# Mutating a minibinder against a DDE-type integrase

The starting design was a 93-residue minibinder that laid a face of β-strands against a DDE-type integrase/transposase/recombinase from Actinomycetes, or possibly one domain of that protein.

Target sequence: TQASTMLAVDFFHVDCAITLQRLYCFFVIEVGSRSVHILGVTSHPDGPWTTQQIRNLLLDLGDRTADFQVLVRDRAGQFTASFDAVLADAGITTVRIPPRTPRANAYAERFVRTVRTEATDRMLIFGERHLRTVLAEY

Starting binder: QDYAVVKLPDGSVVLVDEADNVPNILLQRPDGSSNVFAVDLDATDVEILRATLDAERGQVLVLVRYRRDGRTVNELWRVSTERGELLSREVVQ

Predicted complex (target, then binder):
């Protein structure tokens, strides 16, 4: 179906307890299967870091990369031309969701709500290593 | 389903999605520019069932289902591949 050819990406954040450091989690959803992959956690989600995470995803997908035609993202600045180019080289067209419109990433929003309800809102996160440990068990 | 996507031969993408029972039609062109058109159905249980390209007419056909006034309605939409606009809505079967 059309759903099996689409990926969606987004970030969510967690503020650490004592330090109040903000950590960002980058994830991708295979929209058809609703399968979620945590791509990485960082305090500084810049363009090069974000592009590297998508390169890593494509390597992990291997031959399955050919199953996907479209990746949906918002217009946040860390999604640079390099990010889109890496995907285009793999045959995946990026779709940039305009601000203030309903979005095809409703599954991403549901995932974030679930993670917050079941994990990060139920415990104090003290740092990046702690958050990674929590997300790995999730 | 919550959405349908069609990748056009010229590299454009037509994406029809739904949030809170409001469908949106997005056309993204190869240069990255886009148009978005929201459709007010005043309905519930909105589903974007599938979409296909009618290349001869320069249109994407979208099958949409929703509930309104206690009835389930199926519509066929025709969307311009040039402007991303909803050209027509027709109740079907």

The binder's first two strands set Tyr3, Val5, Val13 and Leu15 against a largely nonpolar patch of target Met6, Val31, Val70, Thr93 and Val95. Binder Asp17 and Ala19 lay near the target helix beginning around Arg103, while the third and fourth strands reached target Arg75, Arg96 and Pro98.

All structures and outcomes here are model predictions; none came from an experiment. Each design was compared with the parent, the best design up to that point. Residues belong to the binder unless marked as the target's.

## Design 1: p.Ala19Leu

This mutation left the ranking essentially unchanged and was not kept. In strand 2, alanine had touched target Pro102. Leucine instead lay against target Arg103 and Ala106, with a backbone hydrogen bond to Arg103, so the larger side chain fitted without evident benefit.

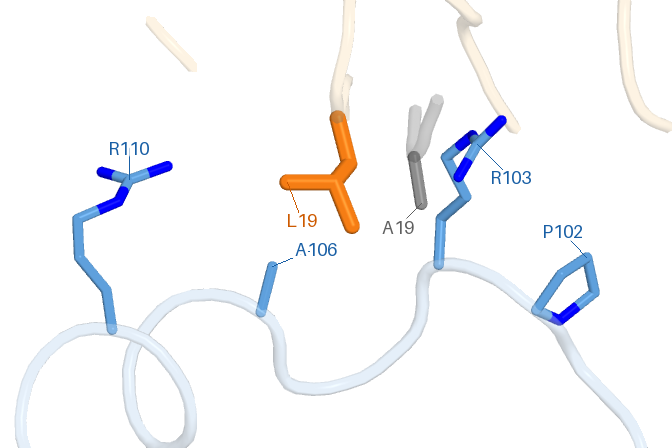
p.Ala19Leu near target Pro102, Arg103, Ala106 and Arg110, with the old side chain gray, the new one orange and target residues blue. Dashes in these pictures mark polar contacts in a single prediction; the discussion ignores those that don't recur across predictions.

## Design 2: p.Asp17Tyr + p.Glu18Gln + p.Ala19Leu + p.Gln28Gly

The combination ranked higher and became the parent. Tyr17 kept the hydrogen bond to the backbone of target Ala104 and shifted its packing to target Tyr107, to which Gln18 gained a backbone hydrogen bond. Leu19 now rested on target Ala106, Tyr107 and Arg110, and Asp20 formed a salt bridge with that arginine. Gly28 gave up glutamine's hydrogen bonds to the backbone of target Thr94 and Arg96. Fuller coverage of the helix probably outweighed that loss, though no single mutation can be credited.

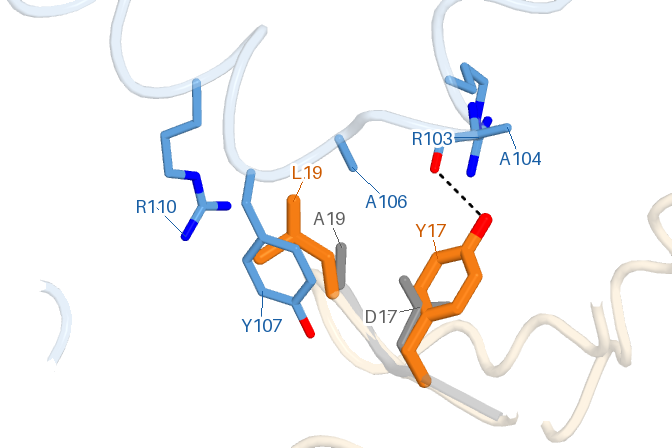
p.Asp17Tyr and p.Ala19Leu near target Ala104, Ala106, Tyr107 and Arg110, with the old binder laid onto the new pose.

## Design 3: p.Leu19Glu

With glutamate at position 19, the design ranked far lower, and no reliable binding pose emerged. Leucine had covered target Ala106, Tyr107 and Arg110. Despite the nearby arginine, this surface seemed to suit a hydrocarbon better than a carboxylate, which is costly to remove from water.

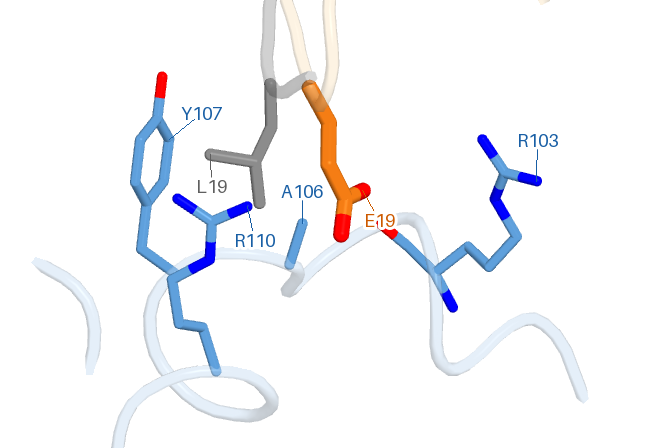
p.Leu19Glu laid onto the parent's pose, near target Ala106, Tyr107 and Arg110.

## Design 4: p.Gly32Asp

This change in strand 4 ranked far lower. Glycine's backbone had hydrogen-bonded to target Arg75; aspartate formed salt bridges with target Arg75 and Arg96. Elsewhere, Tyr17 and Gln18 lost their hold on target Tyr107, and Tyr3 came off target Thr5. The new charge pairs may have come at the price of a poorer overall fit.

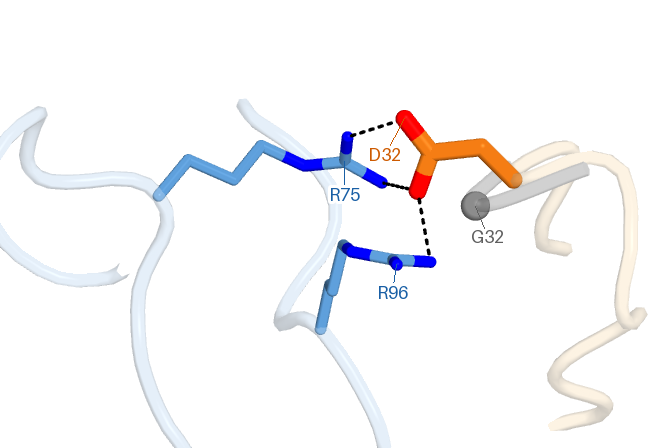
p.Gly32Asp beside target Arg75 and Arg96.

## Design 5: p.Asp2Asn + p.Tyr17Asp + p.Ser34Tyr + p.Arg83Ser

These mutations ranked far lower, leaving the binder without a convincing placement. They removed the charge that paired Asp2 with target Arg34 and the Tyr17 ring that met target Tyr107. They also put a bulky ring where Ser34 had hydrogen-bonded to target Arg75 and the Arg96 backbone. Arg83 had made no lasting contact.

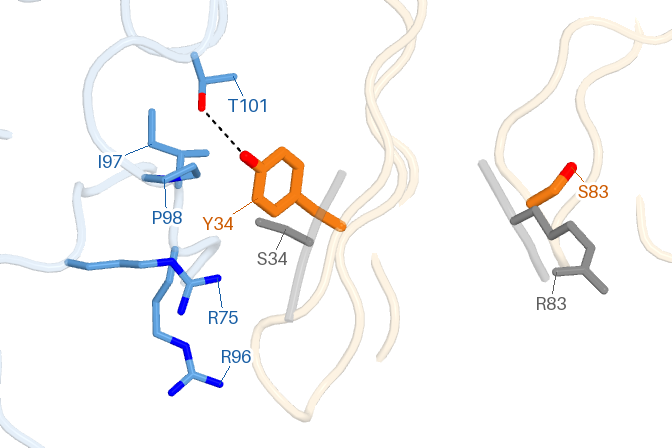
p.Ser34Tyr and p.Arg83Ser, with target Arg75, Arg96 and Pro98.

## Design 6: p.Lys7Thr + p.Leu19Phe + p.Leu26Arg + p.Ser34Tyr

The result ranked far lower, and its pose was uncertain. Threonine probably lacked the reach of Lys7, which had hydrogen-bonded to target Gln69, Gly91 and Thr93. Arg26 brought charge to where leucine had met target Val95, and positions 19 and 34 both grew. Any of these could have been responsible.

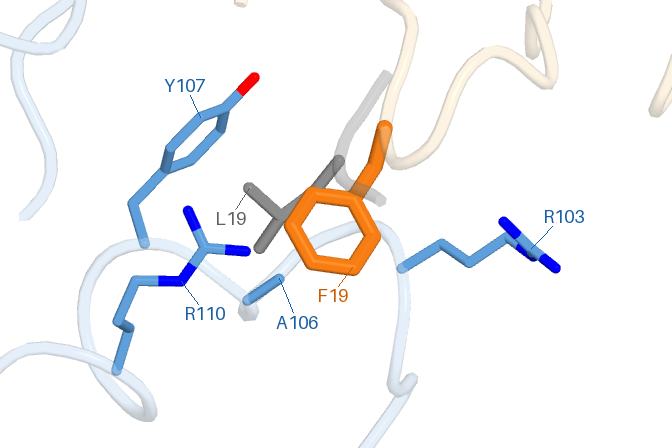
p.Leu19Phe near target Ala106, Tyr107 and Arg110.

## Design 7: p.Lys7Phe + p.Leu15Glu + p.Leu19Phe + p.Val36Met

This set ranked far lower and could not be placed with confidence. Phe7 could not supply lysine's side-chain hydrogen bonds, and Glu15 put a charge where leucine had met target Met6. Larger residues replaced Leu19 on the target helix and Val36 on target Pro98 and Thr101. The individual effects remained unresolved.

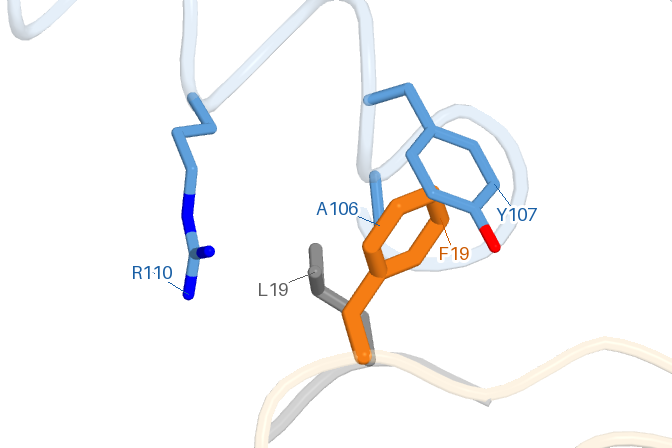
p.Leu19Phe laid onto the parent's pose, beside target Ala106, Tyr107 and Arg110.

## Design 8: p.Ser34Gln

On its own, this mutation ranked far lower, with no dependable pose. Serine had sat against target Pro98 while hydrogen-bonding to target Arg75 and the Arg96 backbone. Glutamine is also polar but is longer, which suggested that this site required a short side chain.

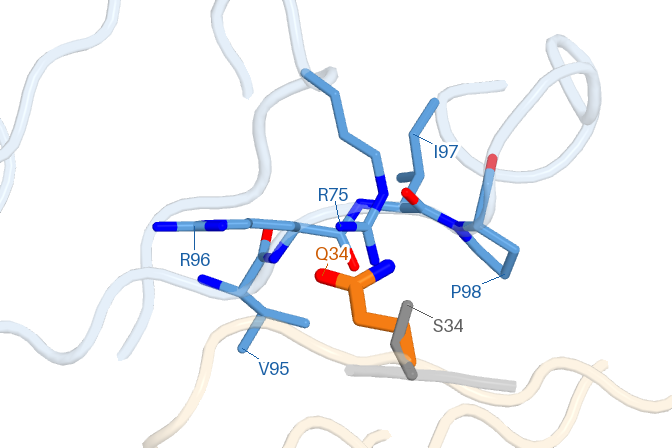
p.Ser34Gln laid onto the parent's pose, near target Arg75, Arg96 and Pro98.

## Design 9: p.Asp2Phe + p.Tyr3Phe + p.Val13Leu + p.Ser34Gln

Together these ranked far lower and gave no trustworthy complex. Phe2 could not form the salt bridge to target Arg34, Phe3 lacked tyrosine's hydroxyl, and Leu13 added bulk beside target Thr93 and Val95. Since p.Ser34Gln had been enough to lose the pose, little could be learned about the others.

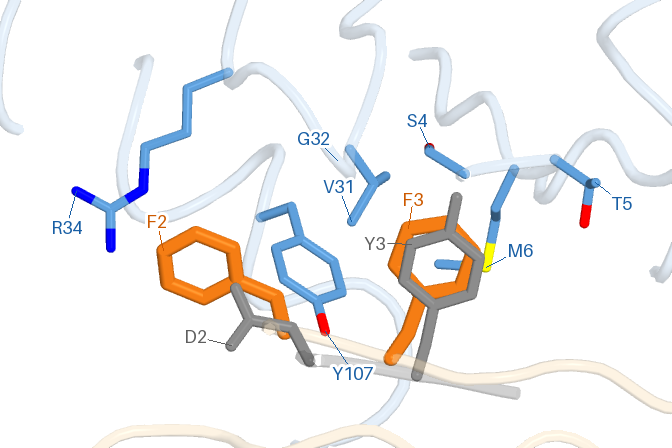
p.Tyr3Phe and p.Asp2Phe near target Thr5, Met6, Val31 and Arg34.

## Design 10: p.Asp2Asn + p.Tyr3Leu + p.Val5Ala + p.Leu26Ala

The design ranked far lower, without a settled binding mode. Asp2 lost its charge, and smaller side chains replaced Tyr3 on target Met6 and Val31, Val5 on target Val70, and Leu26 on target Val95. The trimming plausibly left the nonpolar patch underfilled.

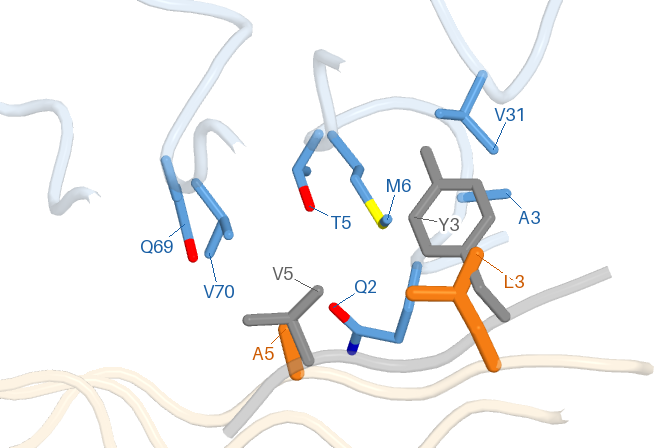
p.Tyr3Leu and p.Val5Ala near target Thr5, Met6, Val31 and Val70.

## Design 11: p.Tyr3Phe

Removing this hydroxyl from strand 1 ranked the design lower. Phenylalanine still met target Met6 and Val31 and also touched target Gln2 and Ala3, but the hydrogen bonds to target Thr5 and Met6 disappeared. Leu19 also slipped off target Tyr107. The hydroxyl probably helped position the binder.

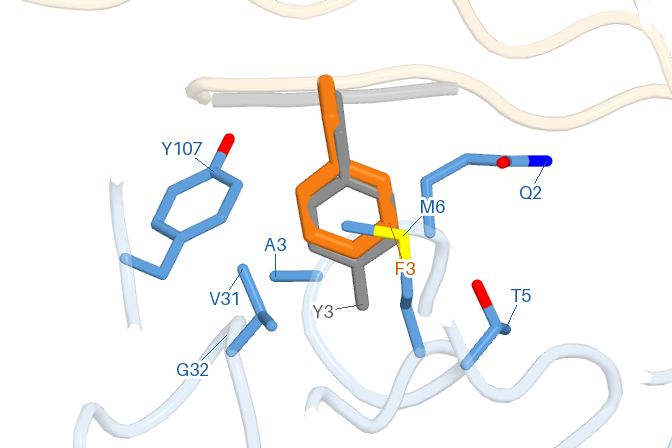
p.Tyr3Phe among target Gln2, Ala3, Thr5, Met6 and Val31.

## Design 12: p.Leu49Glu

Glutamate in strand 5 ranked higher and was carried forward. Neither the old nor the new residue made steady contact with the target, so the interface did not explain the gain.

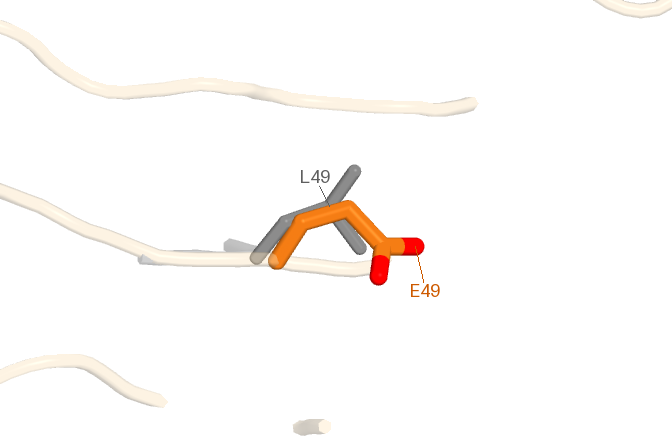
p.Leu49Glu, with no target residue close enough to draw.

## Design 13: p.Tyr3His + p.Val5Leu + p.Lys7Thr + p.Asn35Ile

This group ranked far lower and yielded no credible pose. It reshaped much of strand 1: Tyr3 against target Thr5 and Met6, Val5 against target Val70, and Lys7 against target Gln69. Asn35 had only grazed target Pro98, making strand 1 the likelier source of trouble.

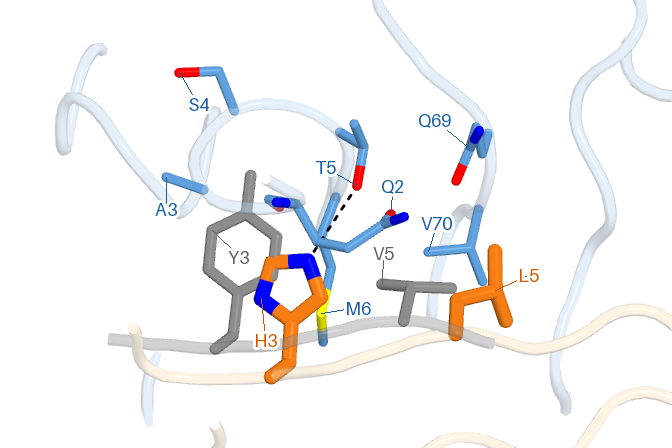
p.Tyr3His and p.Val5Leu near target Thr5, Met6 and Val70.

## Design 14: p.Leu15Ile

The swap ranked higher, giving a new parent. Isoleucine, like leucine, rested on target Met6, and Leu26 gained contact with target Val72. β-branched residues favor strands, so isoleucine may have steadied strand 2 or improved the local fit.

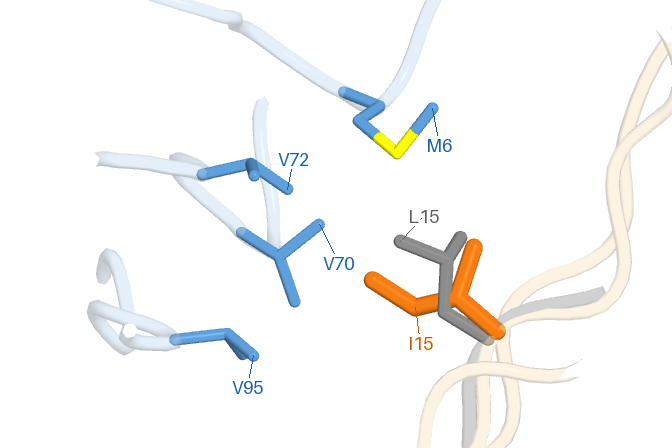
p.Leu15Ile near target Met6, Val70, Val72 and Val95.

## Design 15: p.Val5Ile + p.Tyr17Leu + p.Pro23Ala + p.Gln59Glu

These mutations ranked higher and were all retained. Ile5 kept valine's contact with target Val70 and also reached target Met6. Leu17 gave up hydrogen bonds to the backbone of target Arg103 and Ala104, but spanned target Met6 and Tyr107. Val13 lost touch with target Val70, and positions 23 and 59 stayed off the interface. Closer packing around the methionine was a plausible, though unisolated, cause.

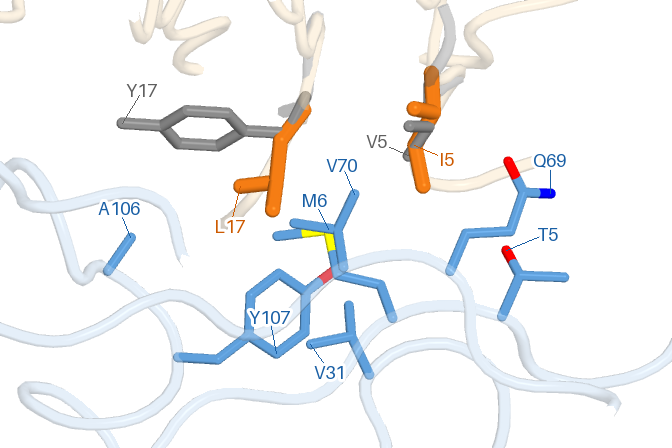
p.Tyr17Leu and p.Val5Ile near target Met6, Val70 and Tyr107.

## Design 16: p.Ile15Val + p.Asn24Gln + p.Gly32Ala + p.Ser34Lys

The variant ranked far lower, and its placement was unreliable. Val15 offered less surface to target Met6, while Asn24 had merely brushed the target helix. Gly32 and Ser34 both grew beside target Arg75, and lysine added a like charge. The result fitted the earlier signs that these positions tolerated little enlargement.

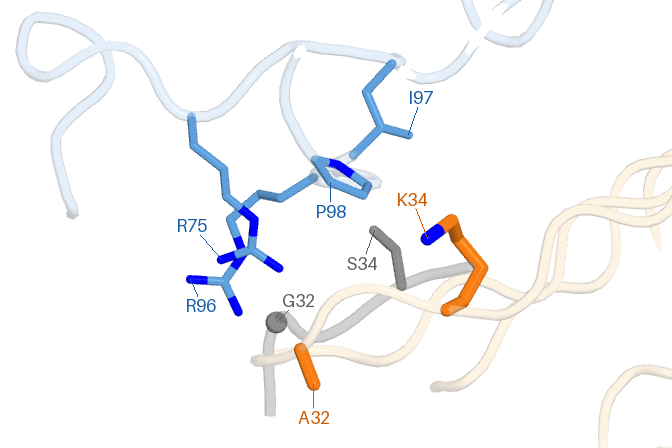
p.Ser34Lys and p.Gly32Ala near target Arg75, Arg96 and Pro98.

## Design 17: p.Tyr3Arg + p.Asp20Leu + p.Asn35Phe + p.Val36Thr

This combination ranked far lower and lacked a well-defined pose. Arg3 replaced the ring on target Met6 and Val31, Leu20 could not form a salt bridge with target Arg110, and Thr36 added polarity against target Pro98 and Ala104. Phe35 enlarged a marginal position. The blame could not be apportioned.

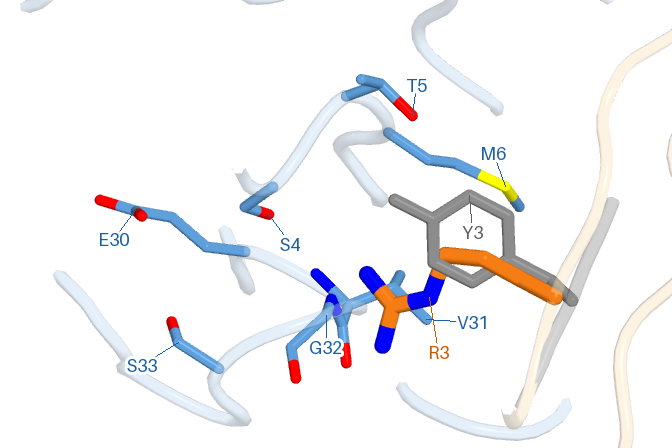
p.Tyr3Arg laid onto the parent's pose, near target Thr5, Met6 and Val31.

## Design 18: p.Ile5Met + p.Lys7Arg + p.Gly28Ala + p.Asn35Phe

The design ranked far lower. Arg7 made hydrogen bonds to target Gln69 and Thr93, where the parent's lysine had only leaned on Gln69. Ala28 settled on target Val95, and Phe35, like asparagine, scarcely reached target Pro98. However, Met5 lost target Met6, and Leu26 lost target Val72 and Val95. The added contacts apparently did not compensate for the lost nonpolar packing.

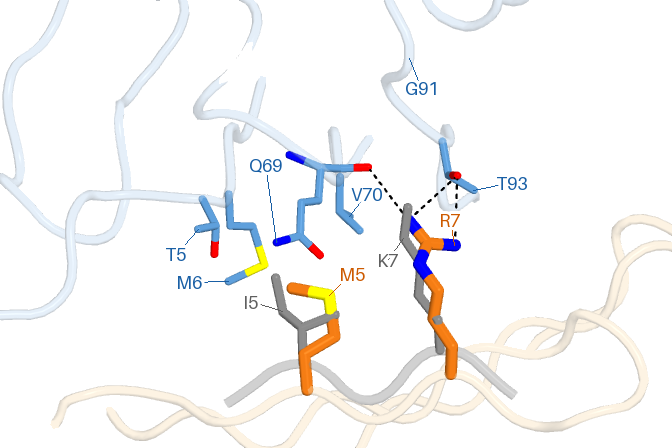
p.Ile5Met and p.Lys7Arg near target Met6, Gln69, Val70 and Thr93.

## The resulting binder

Design 15 was the best overall, incorporating the gains of designs 2, 12 and 14. It ranked far higher than the start, with a confidently predicted interface.

Final binder: QDYAIVKLPDGSVVIVLQLDNVANILLGRPDGSSNVFAVDLDATDVEIERATLDAERGEVLVLVRYRRDGRTVNELWRVSTERGELLSREVVQ

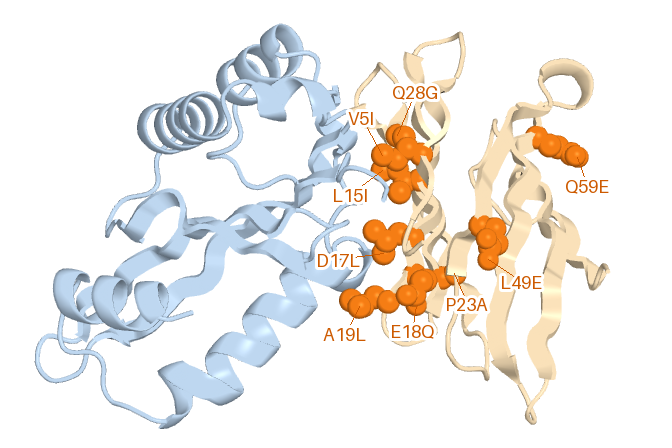
The final complex, with the target pale blue, the binder pale orange and side chains that differ from the start as orange spheres.

## What the target wants from a binder

The predictions favored a nonpolar strand face, with Ile5, Ile15 and Leu17 around target Met6, and Val13 and Leu26 on target Val95. Leu17 and Leu19 covered the target helix at Tyr107, and Val36 met target Pro98.

Around this core, they favored tyrosine at position 3, with its ring on target Met6 and Val31 and its hydroxyl available to target Thr5. Glycine at 32 and serine at 34 suited the space beside target Arg75. Asp2 and Asp20 paired with target Arg34 and Arg110, and Lys7 rested on target Gln69, although none of these was tested alone.

The clearest changes to avoid were an acid at 19 or 32, a longer side chain at 34, and loss of the Tyr3 hydroxyl. New salt bridges or hydrogen bonds did not improve the ranking when packing elsewhere was lost.